Engineer: The target is a helix-turn-helix DNA binding domain protein: MSELVCQICDKQRNSLVNYKSRLNPDMEFMACSPCASGEIEPRWLVILMARSGTDVSRWVENRLYYGDDITSDHLN

The starting binder is a nanobody: EVQLVESGGGLVQPGGSLTLSCAASGFTEDTLKDAWYRQAPGKKRELVAGIYFNGFIRYDDSVKGRFTISRDNAKNSVYLQMNSLRAEDTAVYYCARTESLSRGPLDTVWGQGTLVTVSS

Folding the sequences together gives this model.
Amino acid sequence: MSELVCQICDKQRNSLVNYKSRLNPDMEFMACSPCASGEIEPRWLVILMARSGTDVSRWVENRLYYGDDITSDHLN
Amino acid sequence: EVQLVESGGGLVQPGGSLTLSCAASGFTEDTLKDAWYRQAPGKKRELVAGIYFNGFIRYDDSVKGRFTISRDNAKNSVYLQMNSLRAEDTAVYYCARTESLSRGPLDTVWGQGTLVTVSS
């Protein structure tokens, strides 16, 4: 049974690629081509990195994440 | 040997409730995410609910307010409480755990699935 589910957008896909996170280089995802080529990061990771002091403005301002909107309350 | 075992599926009338359970065993790596997915006949498998290591929770819009995911770390188990069930919730429900490995991409382990049928 195929279980090719993108680890960034959680959608079932026909294929996945190994995507090394631009936001956290210690993490790698099995991601669909749209997420990998778009450099989309998981919402939970954007919030986690922001709270750890990383500048996440690129991902937040350009909506380079999947999921519900990220607000200032999430980032603090 | 890592294993996820779902239980709690069955036949229920519309408006009814079910609790799905997922018992995890054999895992030695850090858990990043536990999730429930579902797959109806002829459709792609879709996320229902996920709970992350830091407590963040995500629901598909179609189940918000009706379904609740929870985790009991002492029992190494994940639950999906399903209320106000509708015919469109009919699917095989799968438990999945994503682990953070030391190197390489995240690894996801799937259960065998439990069937939920919502029908009068």
């Amino acid at each position: 049974m195929s279980e090719l589910v993108c680890q960034i957008c959680d959608k079932q896909r026909n294929s996945l690629v190994n995507y090394k996170s631009r936001l956290n280089p210690d993490m790698e995802f099995m991601a669909c081509s749209p997420c990998a080529s778009g450099e989309i990061e998981p919402r939970w990771l954007v919030i986690l990195m922001a709270r750890s002091g990383t500048d996440v403005s690129r991902w937040v301002e350009n909506r380079l994440y999947y999921g519900d909107d990220i607000t200032s309350d999430h980032l603090n | 040997e890592v294993q996820l075992v779902e239980s709690g599926g069955g036949l229920v009338q519309p408006g009814g409730s079910l609790t799905l359970s997922c018992a995890a065993s054999g895992f030695t790596e850090d858990t990043l995410k536990d999730a429930w997915y579902r797959q109806a006949p002829g459709k792609k498998r879709e996320l229902v609910a996920g709970i992350y290591f830091n407590g963040f929770i995500r629901y598909d819009d179609s189940v918000k307010g009706r379904f609740t995911i929870s985790r009991d770390n002492a029992k190494n188990s994940v639950y999906l409480q399903m209320n106000s069930l509708r015919a469109e919730d009919t699917a095989v429900y799968y438990c999945a755990r994503t682990e953070s490995l030391s190197r390489g991409p995240l690894d996801t382990v799937w259960g065998q699935g439990t069937l939920v049928t919502v029908s009068s």

Where do they meet?

Analyst: The binder's CDR1 and CDR2 rest against a target helix carrying W44, I47 and L48. CDR3 runs beside the target's strand at E28 and F29, while the framework meets target loop residues including V5, D10 and Q12. Numbering is sequential along each chain. All structures and binding changes here come from computational prediction, not measurement.

Engineer: Evaluate the effect of the binder mutation G104->A on affinity.

Analyst: Predicted affinity falls sharply. This CDR3 glycine only grazes the target's E28, yet with alanine the binder cannot be placed reliably. The loop may need glycine's flexibility or small size.

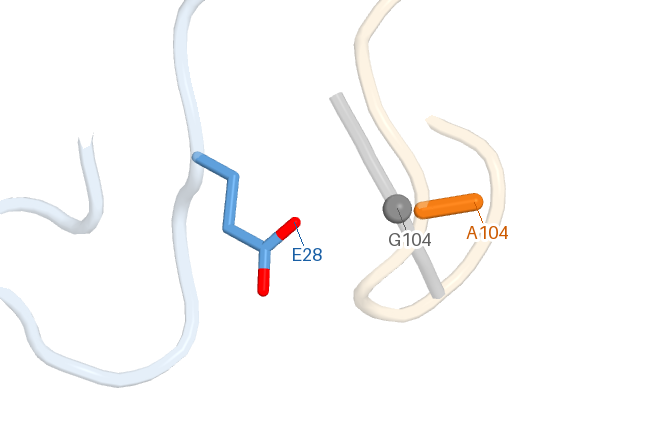
G104->A beside target E28, with the old side chain gray, the new one orange and target residues blue. Only one of the repeated predictions is pictured each time, with dashes for its possible hydrogen bonds; the text counts only contacts that most of the models share.

Engineer: Does L106->D weaken or strengthen binding?

Analyst: It greatly weakens predicted binding. In CDR3, L106 lies against the target's M27 and F29, and its backbone hydrogen-bonds to Q7 and E28. Aspartate yields no dependable arrangement, plausibly because burying a charge against greasy side chains is costly.

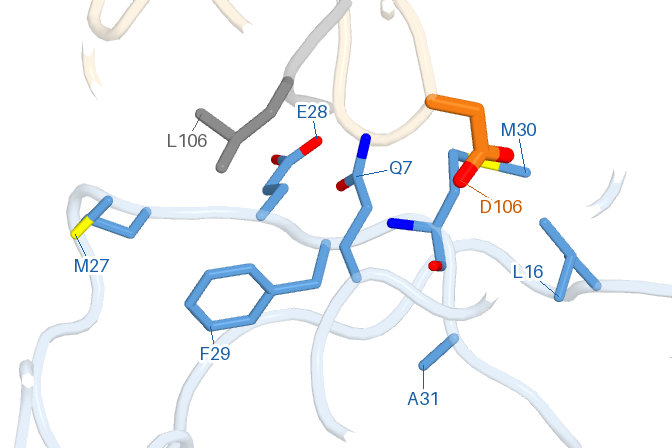
L106->D laid onto the earlier design's pose, near target Q7, M27, E28 and F29.

Engineer: Suppose someone swaps in L106->H. Is that an upgrade?

Analyst: No, a predicted downgrade, with the binder's placement uncertain. Histidine's polar ring probably suits the target's M27 and F29 less well than leucine does.

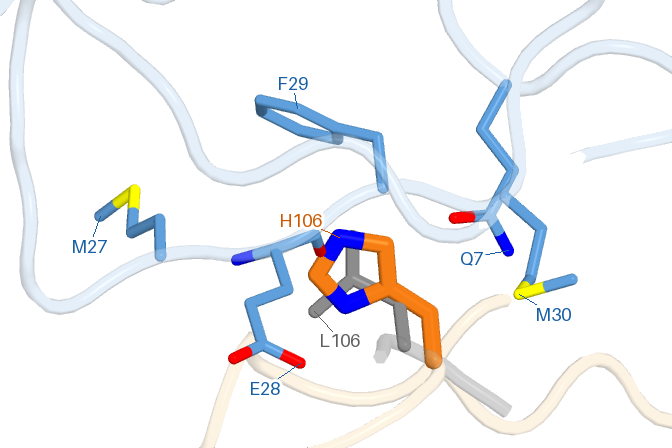
L106->H near target Q7, M27, E28 and F29.

Engineer: Does L106->Y strengthen or weaken the complex?

Analyst: It weakens the modelled complex severely, leaving no trustworthy contacts to inspect. Tyrosine may be too bulky for leucine's place against the target's M27 and F29.

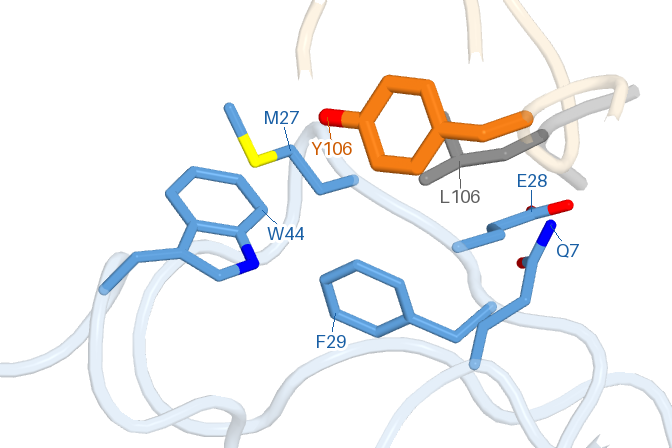
L106->Y near target M27, F29 and W44.

Engineer: How does P105->R affect affinity?

Analyst: Predicted affinity increases, making this candidate the best design so far. The CDR3 proline lies against the target's N18, E28, F29 and M30, whereas arginine only brushes E28. The backbone hydrogen bond with E28 passes from binder L106 to G104. Binder Y37 and L106 gain packing on target D10 and Q7 respectively, while binder F53 leaves W44. A loop adjustment, or positive charge near E28, may explain the gain.

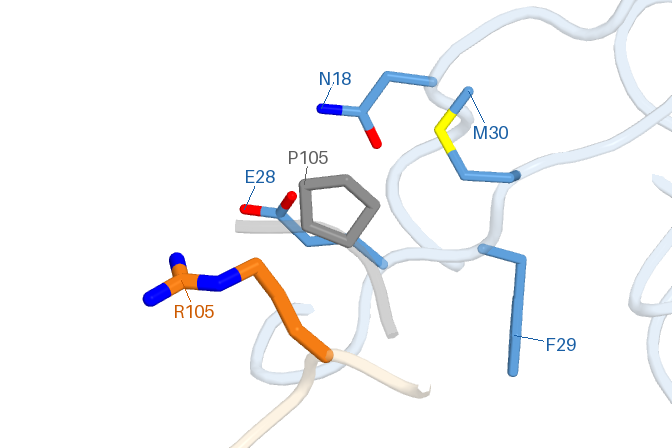
P105->R near target N18, E28, F29 and M30.

Engineer: With R105 carried forward, does L106->V weaken or strengthen binding?

Analyst: It weakens predicted binding. Valine keeps the target's Q7 and F29 and regains the backbone bond with E28, but loses M27, suggesting it is too short. Other contacts shift too, with binder F56 moving from target I47 to R43.

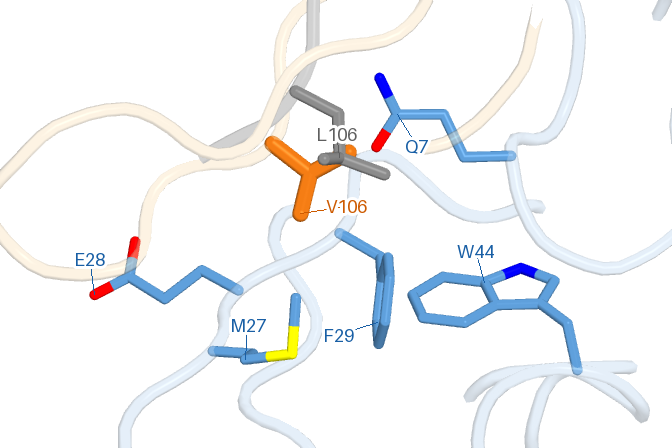
L106->V near target Q7, M27, E28 and F29.

Engineer: Suppose L106->Y goes in alongside R105. Would that be an upgrade?

Analyst: No, a large predicted downgrade. Leucine's contacts with target Q7, M27 and F29 give way to an unresolved placement, so the ring seems a poor fit with either neighbour.

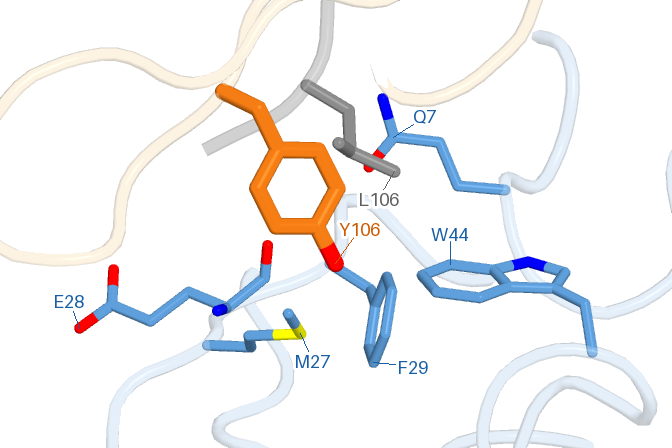
L106->Y near target Q7, M27, F29 and W44.

Engineer: Does R58->N strengthen or weaken the complex?

Analyst: It strengthens the modelled complex, so N58 joins R105 in the best design so far. The CDR2 arginine forms a salt bridge with the target's D10 and leans on Y66, while asparagine makes no lasting contact. The contacts do not explain this gain.

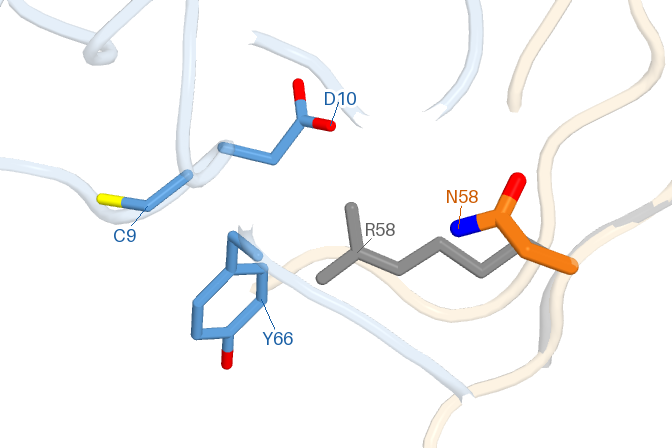
R58->N near target C9, D10 and Y66.

Engineer: Evaluate the effect of L32->Y on affinity.

Analyst: Computed affinity drops steeply. Like leucine, tyrosine at this CDR1 position rests on the target's W44, and it adds a hydrogen bond there. Binder F53 and F56 also move onto W44, but F53 loses target L48. The larger ring may disturb the packing along the helix.

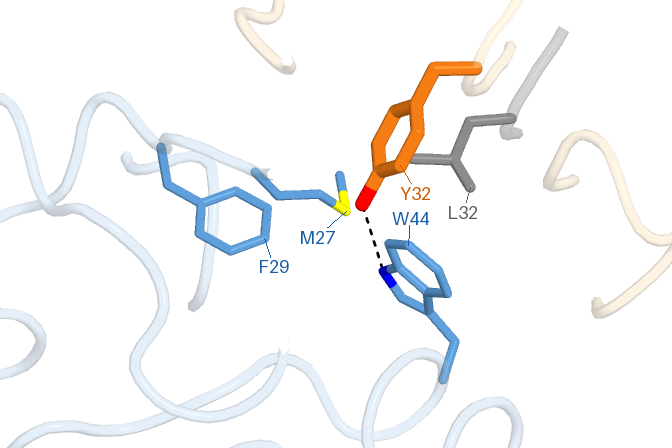
L32->Y near target M27, F29 and W44.

Engineer: Does Y52->R weaken or strengthen binding?

Analyst: It is predicted to weaken binding greatly. The CDR2 tyrosine sits against the target's W44, and with arginine no convincing complex emerges. A flexible, charged chain probably cannot replace that aromatic packing.

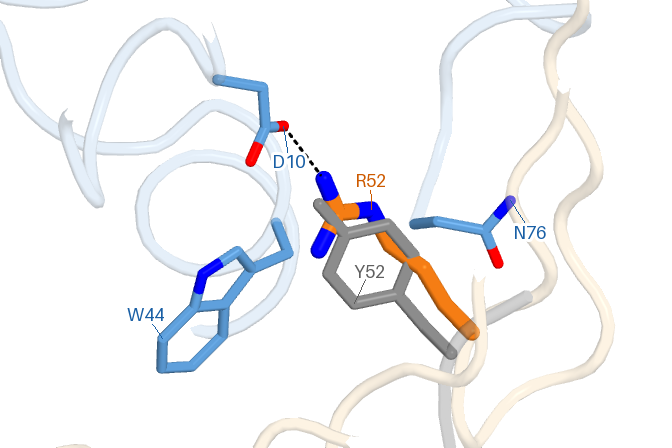
Y52->R near target D10, W44 and N76.

Engineer: Would swapping in D30->S be an upgrade?

Analyst: No, more of a wash in the prediction, so D30 stays. Neither residue at this CDR1 position holds a contact with the target, which likely explains the indifference.

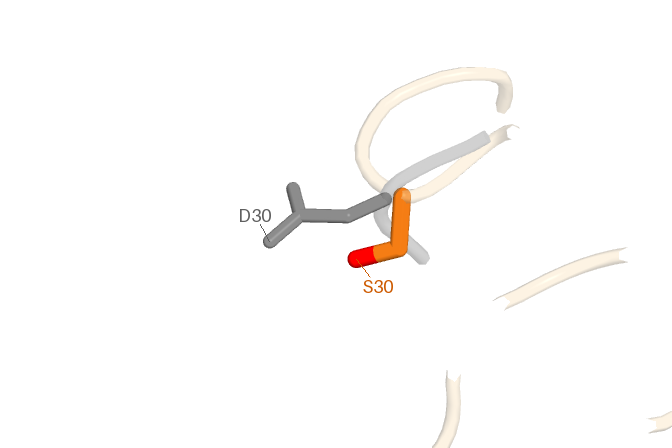
D30->S, with no target residue close enough to be drawn.

Engineer: Does F56->E strengthen or weaken the complex?

Analyst: It strengthens the predicted complex. In the best design so far, this CDR2 phenylalanine merely skims the target's R43. Glutamate forms a salt bridge with it, apparently turning a marginal contact into a useful charge pair. E56 is carried forward with N58 and R105.

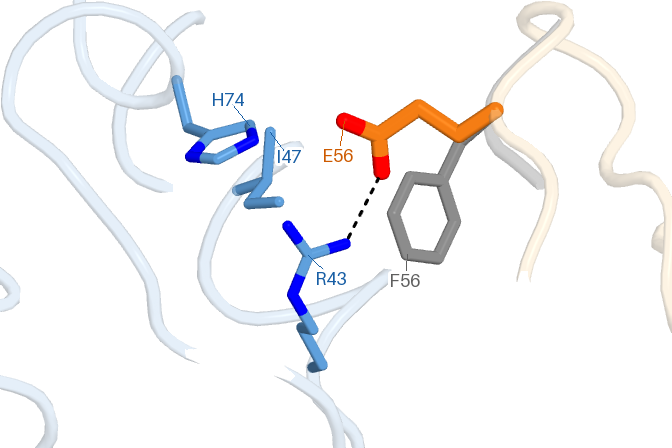
F56->E near target R43, I47 and H74.

Engineer: What does L32->I do to affinity?

Analyst: It has no discernible effect on predicted affinity, and L32 stays. Isoleucine, similar in size and equally greasy, still rests on the target's W44. Binder E56 gains a hydrogen bond to target H74, while binder K64 loses its salt bridge with D68, changes that may offset each other.

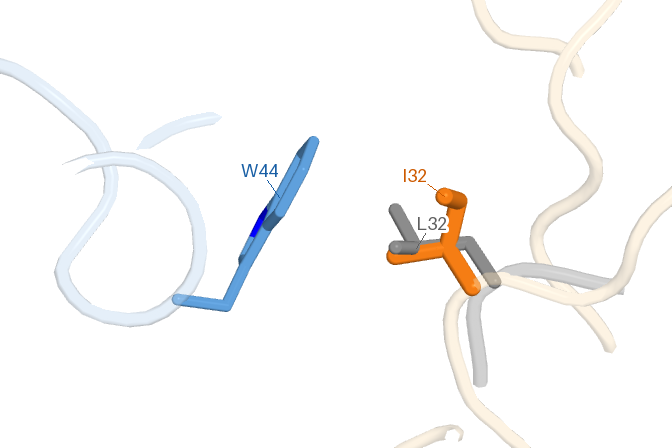
L32->I beside target W44.

Engineer: Does D107->Q weaken or strengthen binding?

Analyst: Neither; predicted binding is steady, and D107 remains. This CDR3 aspartate hardly reaches the target's Q7, and glutamine has no consistent partner, so little seems to depend on the charge.

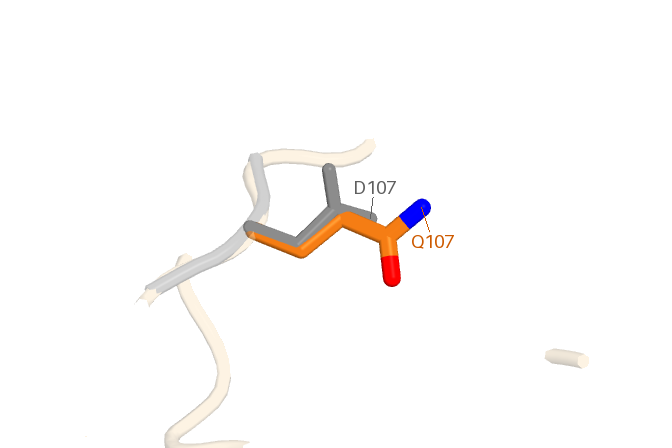
D107->Q, with no target residue near enough to show.

Engineer: Suppose someone swaps in F53->R. Is that an upgrade?

Analyst: No, a major downgrade in the prediction. The CDR2 phenylalanine presses against the target's L48, whereas arginine finds no stable contact. That hydrophobic spot on the helix likely needs a nonpolar partner.

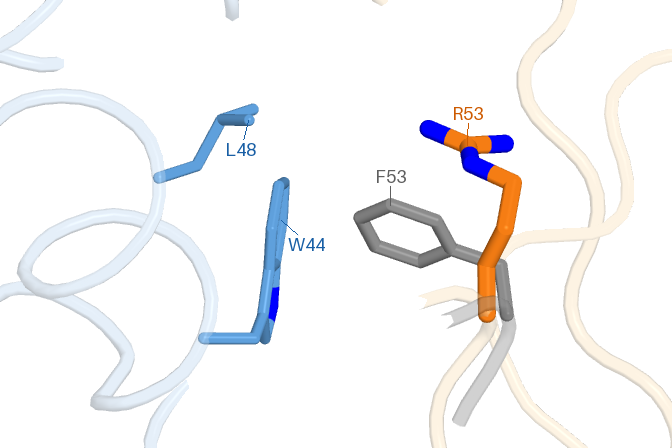
F53->R near target W44 and L48.

Engineer: With N58, E56 and R105 in place, does L106->H strengthen or weaken the complex?

Analyst: It weakens the modelled complex sharply. Histidine keeps the backbone bond to the target's Q7 and still meets F29, but loses leucine's packing on Q7 and M27, while binder F53 regains target W44. Valine also loses M27, which suggests that this contact matters.

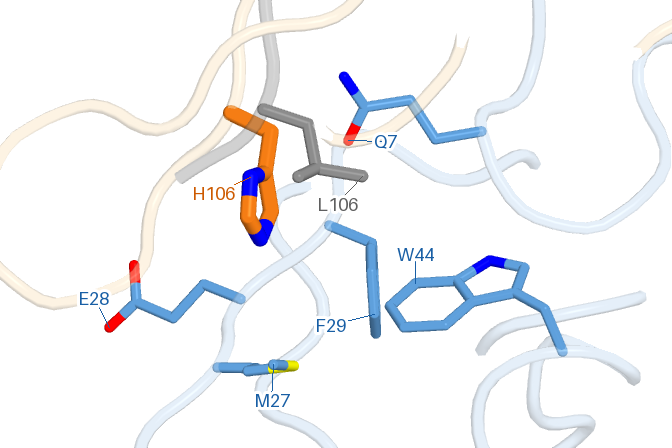
L106->H near target Q7, M27, F29 and W44.

Engineer: Which candidate is best overall?

Analyst: The one combining F56->E, R58->N and P105->R. Its predicted binding is far better than the start's, and its interface is modelled with confidence. In this complex, binder R105 lies against the target's E28 and forms a salt bridge with it.

Its sequence is: EVQLVESGGGLVQPGGSLTLSCAASGFTEDTLKDAWYRQAPGKKRELVAGIYFNGEINYDDSVKGRFTISRDNAKNSVYLQMNSLRAEDTAVYYCARTESLSRGRLDTVWGQGTLVTVSS

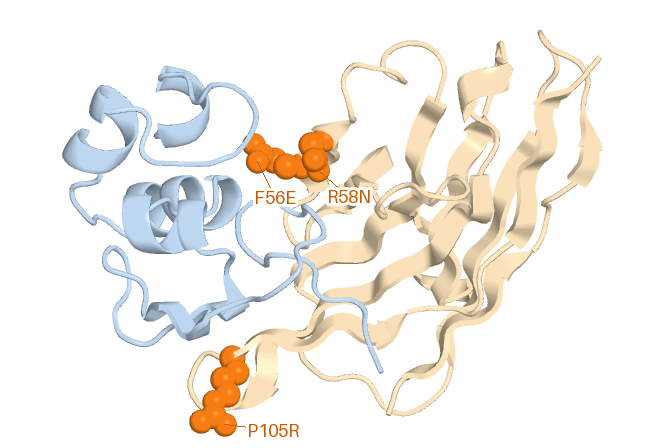
The whole final complex, with the target pale blue, the binder pale orange and the side chains that differ from the start as orange spheres.

Engineer: So what does this target want from a binder?

Analyst: The predictions favor well-fitted hydrophobic contacts with complementary charges nearby. Around the target's strand, that means binder leucine at 106 against M27 and F29, glycine at 104 bonding to E28's backbone, and arginine at 105 pairing with its charge. On the target's helix, it means binder leucine or isoleucine at 32 and tyrosine at 52 against W44, phenylalanine at 53 against L48, and glutamate at 56 opposite R43. Asparagine is preferred to arginine at binder position 58, for unclear reasons. Binder K33 and Y37 hold the target's D10, though no candidate tests them.

The predictions disfavor aspartate, histidine, tyrosine or valine at binder position 106, alanine at 104, tyrosine at 32, and arginine in place of the aromatic rings at 52 and 53.